The surface this nanobody covers is a stretch of helices and adjoining loops, where basic side chains sit among small hydrophobic patches and exposed backbone. It belongs to a response regulator transcription factor from Pseudomonadota. All structures and binding effects described here are computed predictions, not measurements.

Target sequence: MTTRLIGLADDYPVIIDALAGKLAQAGGFGVAFQARTGEQLLQALKDKPCELLVTDYSMKQGTLGGDGLAMVERVLRQCPGLKVVVFTMLSNRALFSQLTKLGVHGIVSKNDQMSEVLAAIRAIDANSAPPYCSPSVREQVAMPAVGNAPLQRLSPSEREVARLFAEGKTLDEIAAHLHRAKSTIATHKQNAMQKLGIANNADLICYAYEVGIV

Starting nanobody: EVQLVESGGGVVQPGGSLRLSCAASGFTLSDDPMYWYRQAAGIERELIASIYISGRTNYVDSVKGRFTISRDNSENTMYLQMNSLRAEDTGLYYCAKPPEGYFFFDPQKNLDLLVWGQGTLVTVSS

Predicted complex (target, then binder):
Amino acid sequence: MTTRLIGLADDYPVIIDALAGKLAQAGGFGVAFQARTGEQLLQALKDKPCELLVTDYSMKQGTLGGDGLAMVERVLRQCPGLKVVVFTMLSNRALFSQLTKLGVHGIVSKNDQMSEVLAAIRAIDANSAPPYCSPSVREQVAMPAVGNAPLQRLSPSEREVARLFAEGKTLDEIAAHLHRAKSTIATHKQNAMQKLGIANNADLICYAYEVGIV
Amino acid sequence: EVQLVESGGGVVQPGGSLRLSCAASGFTLSDDPMYWYRQAAGIERELIASIYISGRTNYVDSVKGRFTISRDNSENTMYLQMNSLRAEDTGLYYCAKPPEGYFFFDPQKNLDLLVWGQGTLVTVSS
């Protein structure tokens, strides 16, 4: 028996198709399931056992807590023999540190060649103690830990807006909550992201969880 | 003020069992991955078991199926249950945690950076 069963999870079907194609080209792999939300992923893991999961970190079509660190931690807790490779567009050093502490087996950036997923699988077969990290991920984690973009650089207003956004409120909801114009909230959010060196909403949310403001 | 204190080592016959403990102070054990290492005479310390904050564990092939790493968060203590002990398991056993302030840490390559306990001796002999 040489065929290894791989689960695929990503909210974009084109990514799932590309991963399945890459596995087929390499030979020796079968796709056990395809999931587009964390809820589908968790159900598929119960119904269709697999040896290894390649999953996105951010799956926006799910419910609250159905992606991100909470989803990855739940997968690792509920499926103790499962090998987990996170395949993500996110490029936050703090995220990569938390994934490593959770015990994922590989972290592959979508900015790297898709063949890096196969490289991760091979590294996991060698029983590597740290996760396999694709080149872009390795570059990010080479920098010193903690304090890269400290909360102290944010004004009190910027910090509060970042917190409420990471809790899941829309800009309109934050504006209503803080009794401010929506344009003021948008400015605070953008300034917070600029000061933190964060370019997208998913990275802001990850940062907030990592530093403990959510 | 971070400290790790191992205990539970001793002399045991082949096929026997021991449970090692690693009591942690100065930090919350469940907030970091934790490791067990073994050192035989004249050999460098070898990573043998890991437990991550998710509860996921990892073992080297030589102990897989025989050793179990676990933790009790209420006692801030990690354990290594060692079953079916063999003569080649003889050595000093150390618990360790990653250094503060690193985003990524390779526990197989940068041993000098780890926070170590004092070690506890396990002797497996007839």
């Amino acid at each position: 028996m040489t065929t290894r069963l791989i689960g695929l999870a990503d909210d974009y079907p084109v990514i799932i198709d590309a991963l399945a194609g890459k596995l087929a080209q390499a030979g020796g792999f079968g796709v056990a399931f395809q999931a587009r939300t964390g809820e589908q992923l968790l159900q598929a893991l119960k119904d269709k056992p697999c040896e290894l999961l390649v999953t996105d970190y951010s799956m926006k079509q799910g419910t609250l807590g159905g992606d991100g660190l909470a989803m990855v931690e739940r997968v690792l807790r509920q499926c103790p023999g499962l090998k987990v490779v996170v395949f993500t567009m996110l490029s936050n050093r703090a995220l990569f540190s938390q994934l490593t502490k959770l015990g994922v087996h590989g972290i592959v950036s979508k900015n790297d060649q898709m063949s890096e997923v196969l490289a991760a699988i091979r590294a996991i077969d060698a029983n590597s103690a740290p996760p396999y990290c694709s080149p872009s991920v390795r570059e990010q984690v080479a920098m010193p830990a903690v304090g890269n973009a400290p909360l102290q650089r944010l004004s009190p207003s910027e910090r509060e807006v970042a917190r409420l956004f990471a809790e899941g409120k829309t800009l309109d909801e934050i504006a209503a909550h803080l009794h401010r114009a929506k344009s003021t909230i948008a400015t605070h959010k953008q300034n917070a992201m600029q000061k933190l060196g964060i370019a997208n909403n998913a990275d802001l949310i990850c940062y907030a969880y990592e530093v403990g403001i959510v | 003020e971070v400290q790790l204190v191992e205990s539970g080592g001793g002399v045991v016959q082949p096929g026997g069992s021991l449970r090692l403990s690693c009591a942690a102070s100065g930090f919350t054990l469940s907030d970091d991955p934790m490791y067990w290492y073994r050192q035989a005479a004249g050999i460098e310390r070898e990573l043998i078991a890991s437990i991550y904050i998710s509860g996921r564990t990892n073992y080297v092939d030589s102990v897989k199926g025989r050793f179990t790493i676990s933790r009790d968060n209420s006692e801030n203590t990690m354990y290594l249950q060692m079953n079916s002990l063999r003569a080649e398991d003889t050595g000093l056993y150390y618990c360790a945690k990653p250094p503060e302030g690193y985003f990524f840490f390779d526990p197989q390559k940068n041993l000098d950076l780890l926070v170590w306990g004092q070690g506890t001796l396990v002797t497996v002999s007839s």

At the start, the binder's CDR1 meets target K101, CDR2 lies along target K101 to H105, and CDR3 reaches target R93, S97 and V141. Numbering is sequential along each chain, not an antibody scheme. Every change is made to the incumbent, the best binder so far.

## Trial 1: N58D and F103Y

Binder N58 has no steady contact, while F103 rests against target R93, A94 and S97. Changing both is expected to help, and the pair is kept. D58 hydrogen-bonds to target S128, and Y103 trades A94 for target V146 and E210. Either the new bond or a more polar ring among charged neighbours could be responsible.

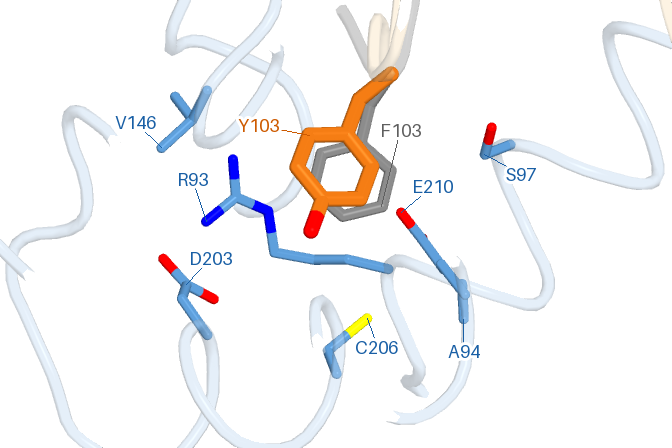
F103Y near target R93, S97 and E210, with the old binder laid onto the new pose (old side chain gray, new orange, target blue). Throughout, dashed lines are the polar contacts of just the one model drawn; the text counts only contacts that most of the models share.

## Trial 2: D31L and Q108R

Binder D31 only grazes target K101, and Q108 hydrogen-bonds to target N127. The changes are expected to make little difference, so the incumbent stays. L31 remains marginal and R108 just brushes target A129, suggesting that the N127 bond is dispensable.

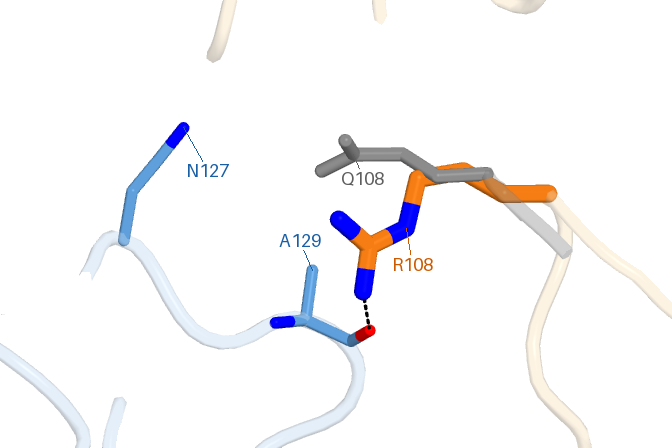
Q108R beside target N127 and A129.

## Trial 3: D58N, Y103F and K109G

This reverses trial 1, whose residues reach target S128, V146 and E210, and trims binder K109, which has no steady partner. The combination is expected to hurt and is dropped. F103 returns to target A94, but those three contacts disappear. That agrees with trial 1, though the glycine may contribute.

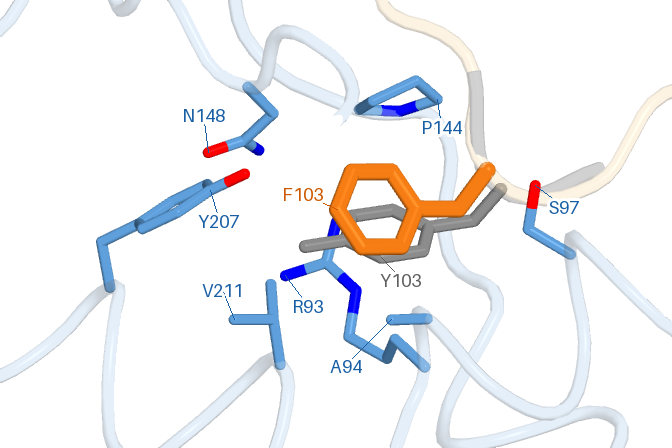
Y103F among target R93, A94, S97 and N148.

## Trial 4: R56Q, G101Y and Y103H

Binder R56 hydrogen-bonds to target H105 and the G103 backbone. Binder G101 skims target G147 and N148, while Y103 lies against R93, S97, V146 and E210. These changes are expected to hurt, leaving the incumbent in place.

The binder shifts: Q56 bonds to the target backbone at L76, C79 and G81, Y101 finds no steady partner, and H103 makes only a backbone bond to target S97. Losing the arginine's bonds and the ring's packing probably outweighs the gains.

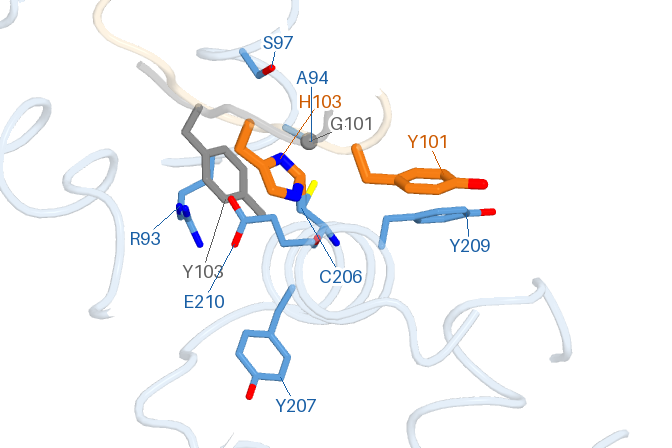
Y103H and G101Y with target R93, S97 and E210.

## Trial 5: S54R and R56Y

Binder S54 sits against target L76 and L102, bonding to the latter's backbone, and R56 holds target G103 and H105. Replacing both is expected to hurt badly, and neither change is kept. No reliable pose emerges. The serine's niche may be too tight for arginine, and tyrosine is unlikely to reproduce R56's bonds.

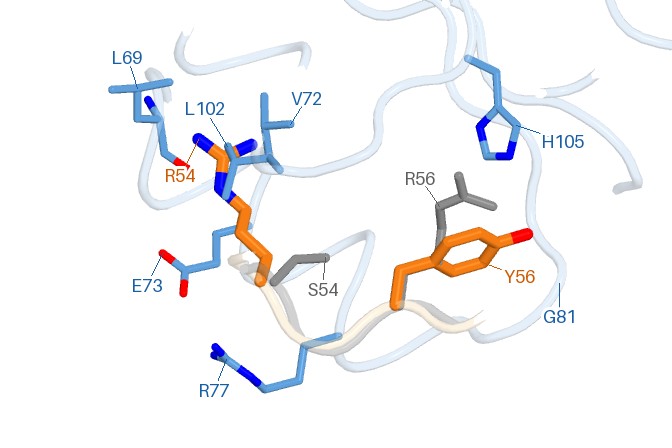
S54R and R56Y laid onto the earlier pose, near target R77, L102 and H105.

## Trial 6: D31I, E100P and D112E

Binder D31 and E100 lightly touch target K101 and N148 respectively, and D112 has no steady contact. The set is expected to hurt severely and is discarded. The binder cannot be placed with confidence, which such faint contacts do not explain. Proline might distort CDR3.

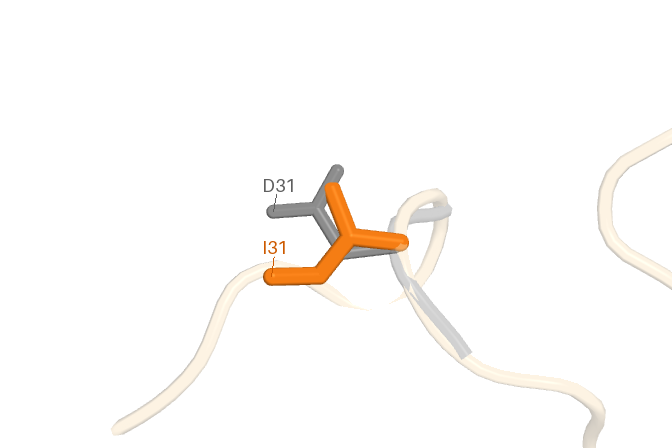
D31I laid onto the earlier pose, with no target residue close enough to draw.

## Trial 7: D32G and E100P

Binder D32 forms a salt bridge with target K101, while E100 grazes target N148. This pair is expected to hurt greatly, so the incumbent stands. The pose is unresolved. Glycine cannot make the salt bridge, but E100P, shared with trial 6, is also a suspect.

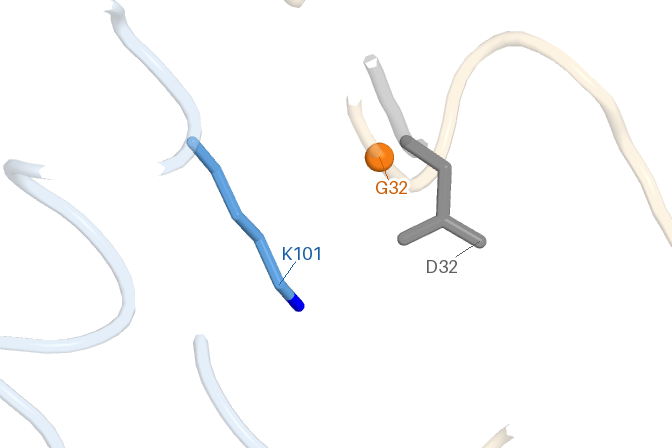
D32G beside target K101.

## Trial 8: P33G, I53P and S54M

Binder P33 and I53 press on target K101, with I53 also bonding to it backbone to backbone. S54 bonds to target L102. Together the changes are expected to hurt heavily and are set aside. There is no dependable pose to inspect, but proline lacks a backbone NH and methionine a hydroxyl, so CDR2's hydrogen bonding plausibly suffers.

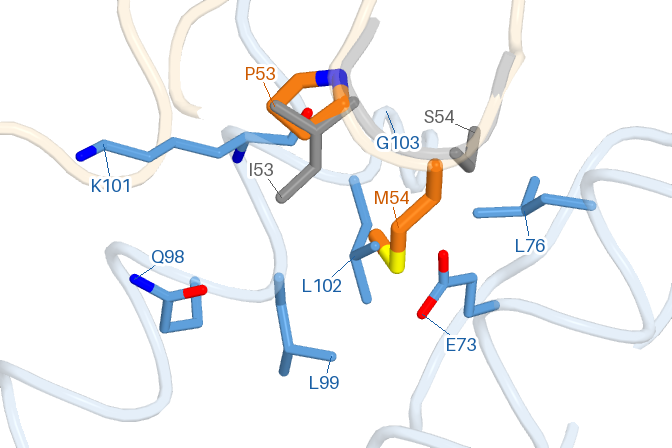
S54M and I53P laid onto the earlier pose, near target L76, K101 and L102.

## Trial 9: Y102N, Y103W and F104V

In CDR3, Y102 makes a backbone bond to target S97, Y103 spans target R93 and E210, and F104 covers target P130, P131, C133 and V141. Rewriting all three is expected to help, giving a new incumbent.

The pose shifts. N102 settles against target R93 and A94, and W103 against V141, M143, P144 and V211. Binder V104 touches target T100 and pairs backbones with V141, while binder L113 and V115 pick up target M143 and Q152. Smaller neighbours may let the central ring reach this hydrophobic patch.

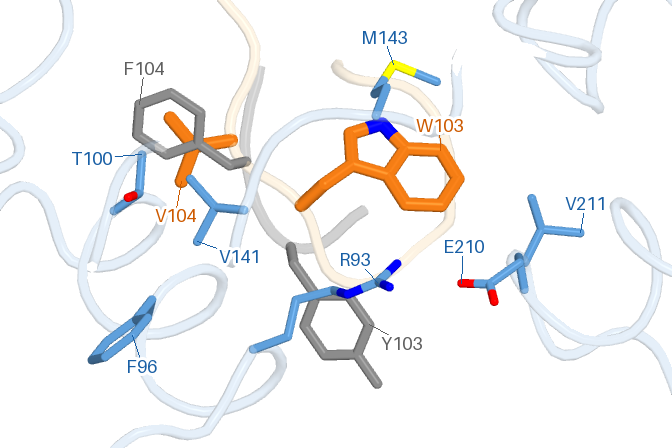
Y103W and F104V near target T100, V141 and M143, with the old binder laid onto the new pose.

## Trial 10: R56K, G101D and V104G

Binder R56 grips target G103 and H105, G101 skims target S97, K101 and V211, and V104 leans on target T100 and V141. The changes are expected to hurt sharply and are not kept. No convincing pose results. Lysine preserves charge without arginine's bonding geometry, aspartate may crowd the loop, and glycine removes packing; any of these could matter.

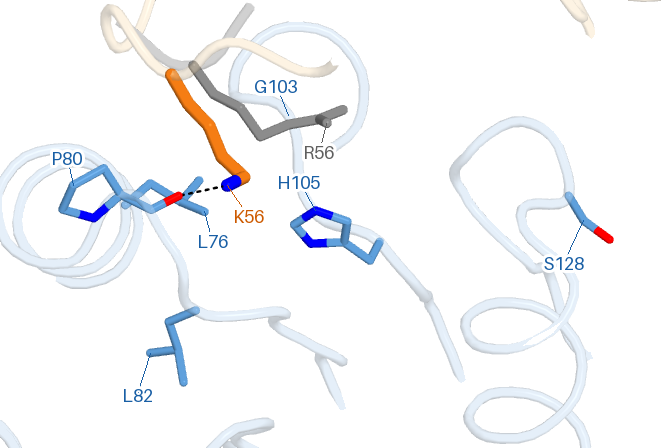
R56K near target G103 and H105.

## Trial 11: Y52R and S54A

Binder Y52 lies across target K101, L102 and G103, and S54 bonds to the L102 backbone. Swapping them is expected to hurt a great deal, so the incumbent remains. The binder's placement becomes uncertain. Arginine may be repelled by target K101, and alanine has no hydroxyl to offer.

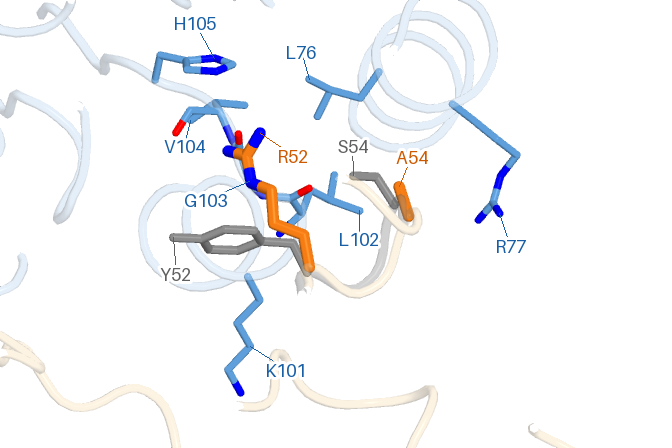
Y52R and S54A laid onto the earlier pose, near target L76, K101 and L102.

## Trial 12: T57I and W103F

Binder T57 has no steady contact, while W103 covers target V141, M143, P144 and V211. This pair is expected to help and is carried forward.

I57 also lacks a steady partner. F103 keeps the patch except for V211, which now pairs backbones with binder N102. Binder I53 and S54 gain backbone bonds to target R77 and L102. The smaller ring may allow closer seating, though I57 could act indirectly on CDR2.

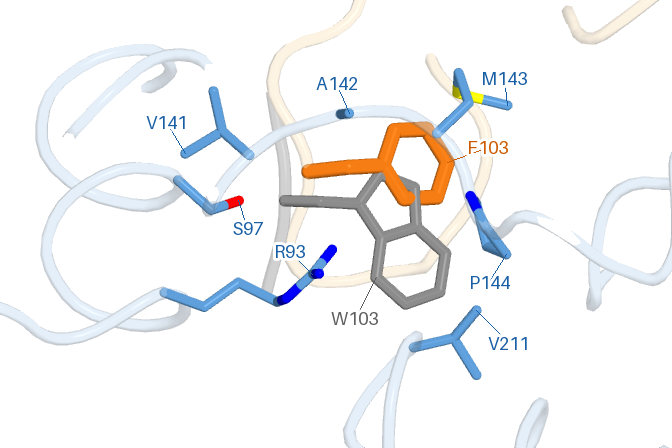
W103F with target V141, M143, P144 and V211.

## Trial 13: S54T, P98L and F103Y

Binder S54 bonds to target R77 and L102, P98's backbone bonds to target Q152, and F103 occupies the hydrophobic patch. The trio is expected to hurt and is dropped.

In a shifted pose, T54 packs more widely but loses its own backbone bonds, L98 has no steady contact, and Y103 leaves the patch. Binder E100 gives up target L151, Q152 and R159 for a salt bridge with R153. The tyrosine accepted in trial 1 may suit the remodelled loop less well.

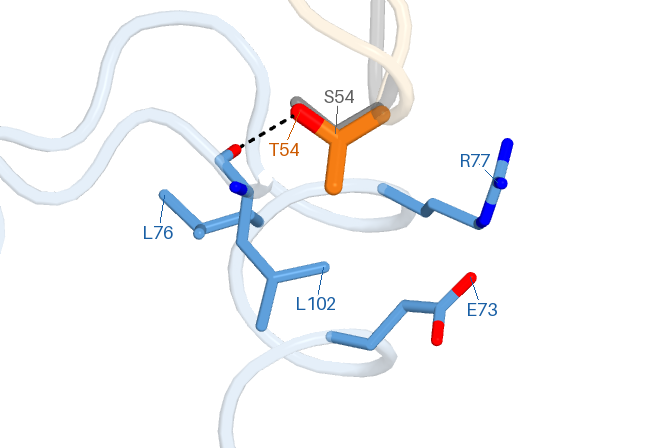
S54T near target E73, L76, R77 and L102, with the old binder laid onto the new pose.

## Trial 14: G101N and N102D

Binder G101 bonds through its backbone to target S97, as N102 does to target R93 and V211. The incumbent holds, because these changes are expected to hurt. All those bonds vanish, although D102 still rests on target R93 and A94. Loop shape seems to count for more than an acid near R93.

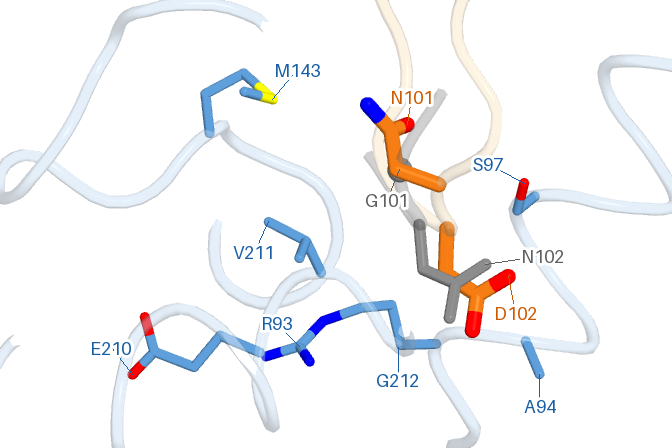
N102D and G101N among target R93, A94, S97 and V211.

## Trial 15: S54T and F105R

Binder S54 bonds to target R77 and L102, whereas F105 only brushes target P130. Changing both is expected to hurt substantially, and neither is retained. R105 bonds to the P130 backbone, but the binder shifts, bringing its R56 near target K83, a like charge, and separating its E100 from target R159. Trial 13 also shifts with S54T, hinting that the extra methyl is unwelcome.

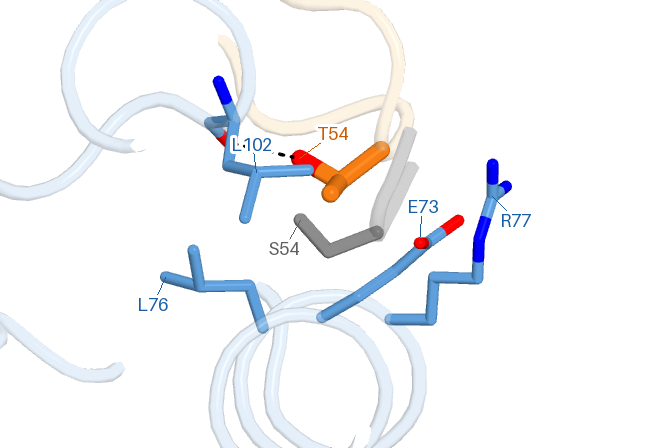
S54T beside target E73, L76, R77 and L102.

## What this target wants

The best design comes from trial 12 and is predicted to be far better than the start. It carries T57I, N58D, Y102N and F104V, with position 103 back at phenylalanine.

Final nanobody: EVQLVESGGGVVQPGGSLRLSCAASGFTLSDDPMYWYRQAAGIERELIASIYISGRIDYVDSVKGRFTISRDNSENTMYLQMNSLRAEDTGLYYCAKPPEGNFVFDPQKNLDLLVWGQGTLVTVSS

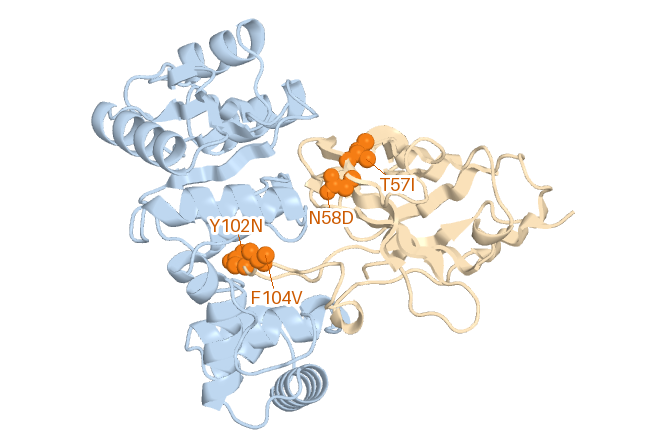
The final complex, target pale blue and binder pale orange, with side chains that differ from the start as orange spheres.

The predictions favor an acid at binder position 32 facing target K101, with P33, Y52 and I53 packing nearby. They also favor a small hydroxyl side chain at 54 and arginine at 56, both bonding to exposed target backbone.

In CDR3, they favor E100 paired with target R159, glycine at 101, and compact N102 and V104 making backbone bonds. Between those two belongs a hydrophobic ring on target V141, M143 and P144.

The models disfavor combinations that replace binder S54 or R56, put proline at 53 or 100, add a side chain at 101, or strip 32 or 104 to glycine. Because changes always come in groups, each single-position preference remains an inference.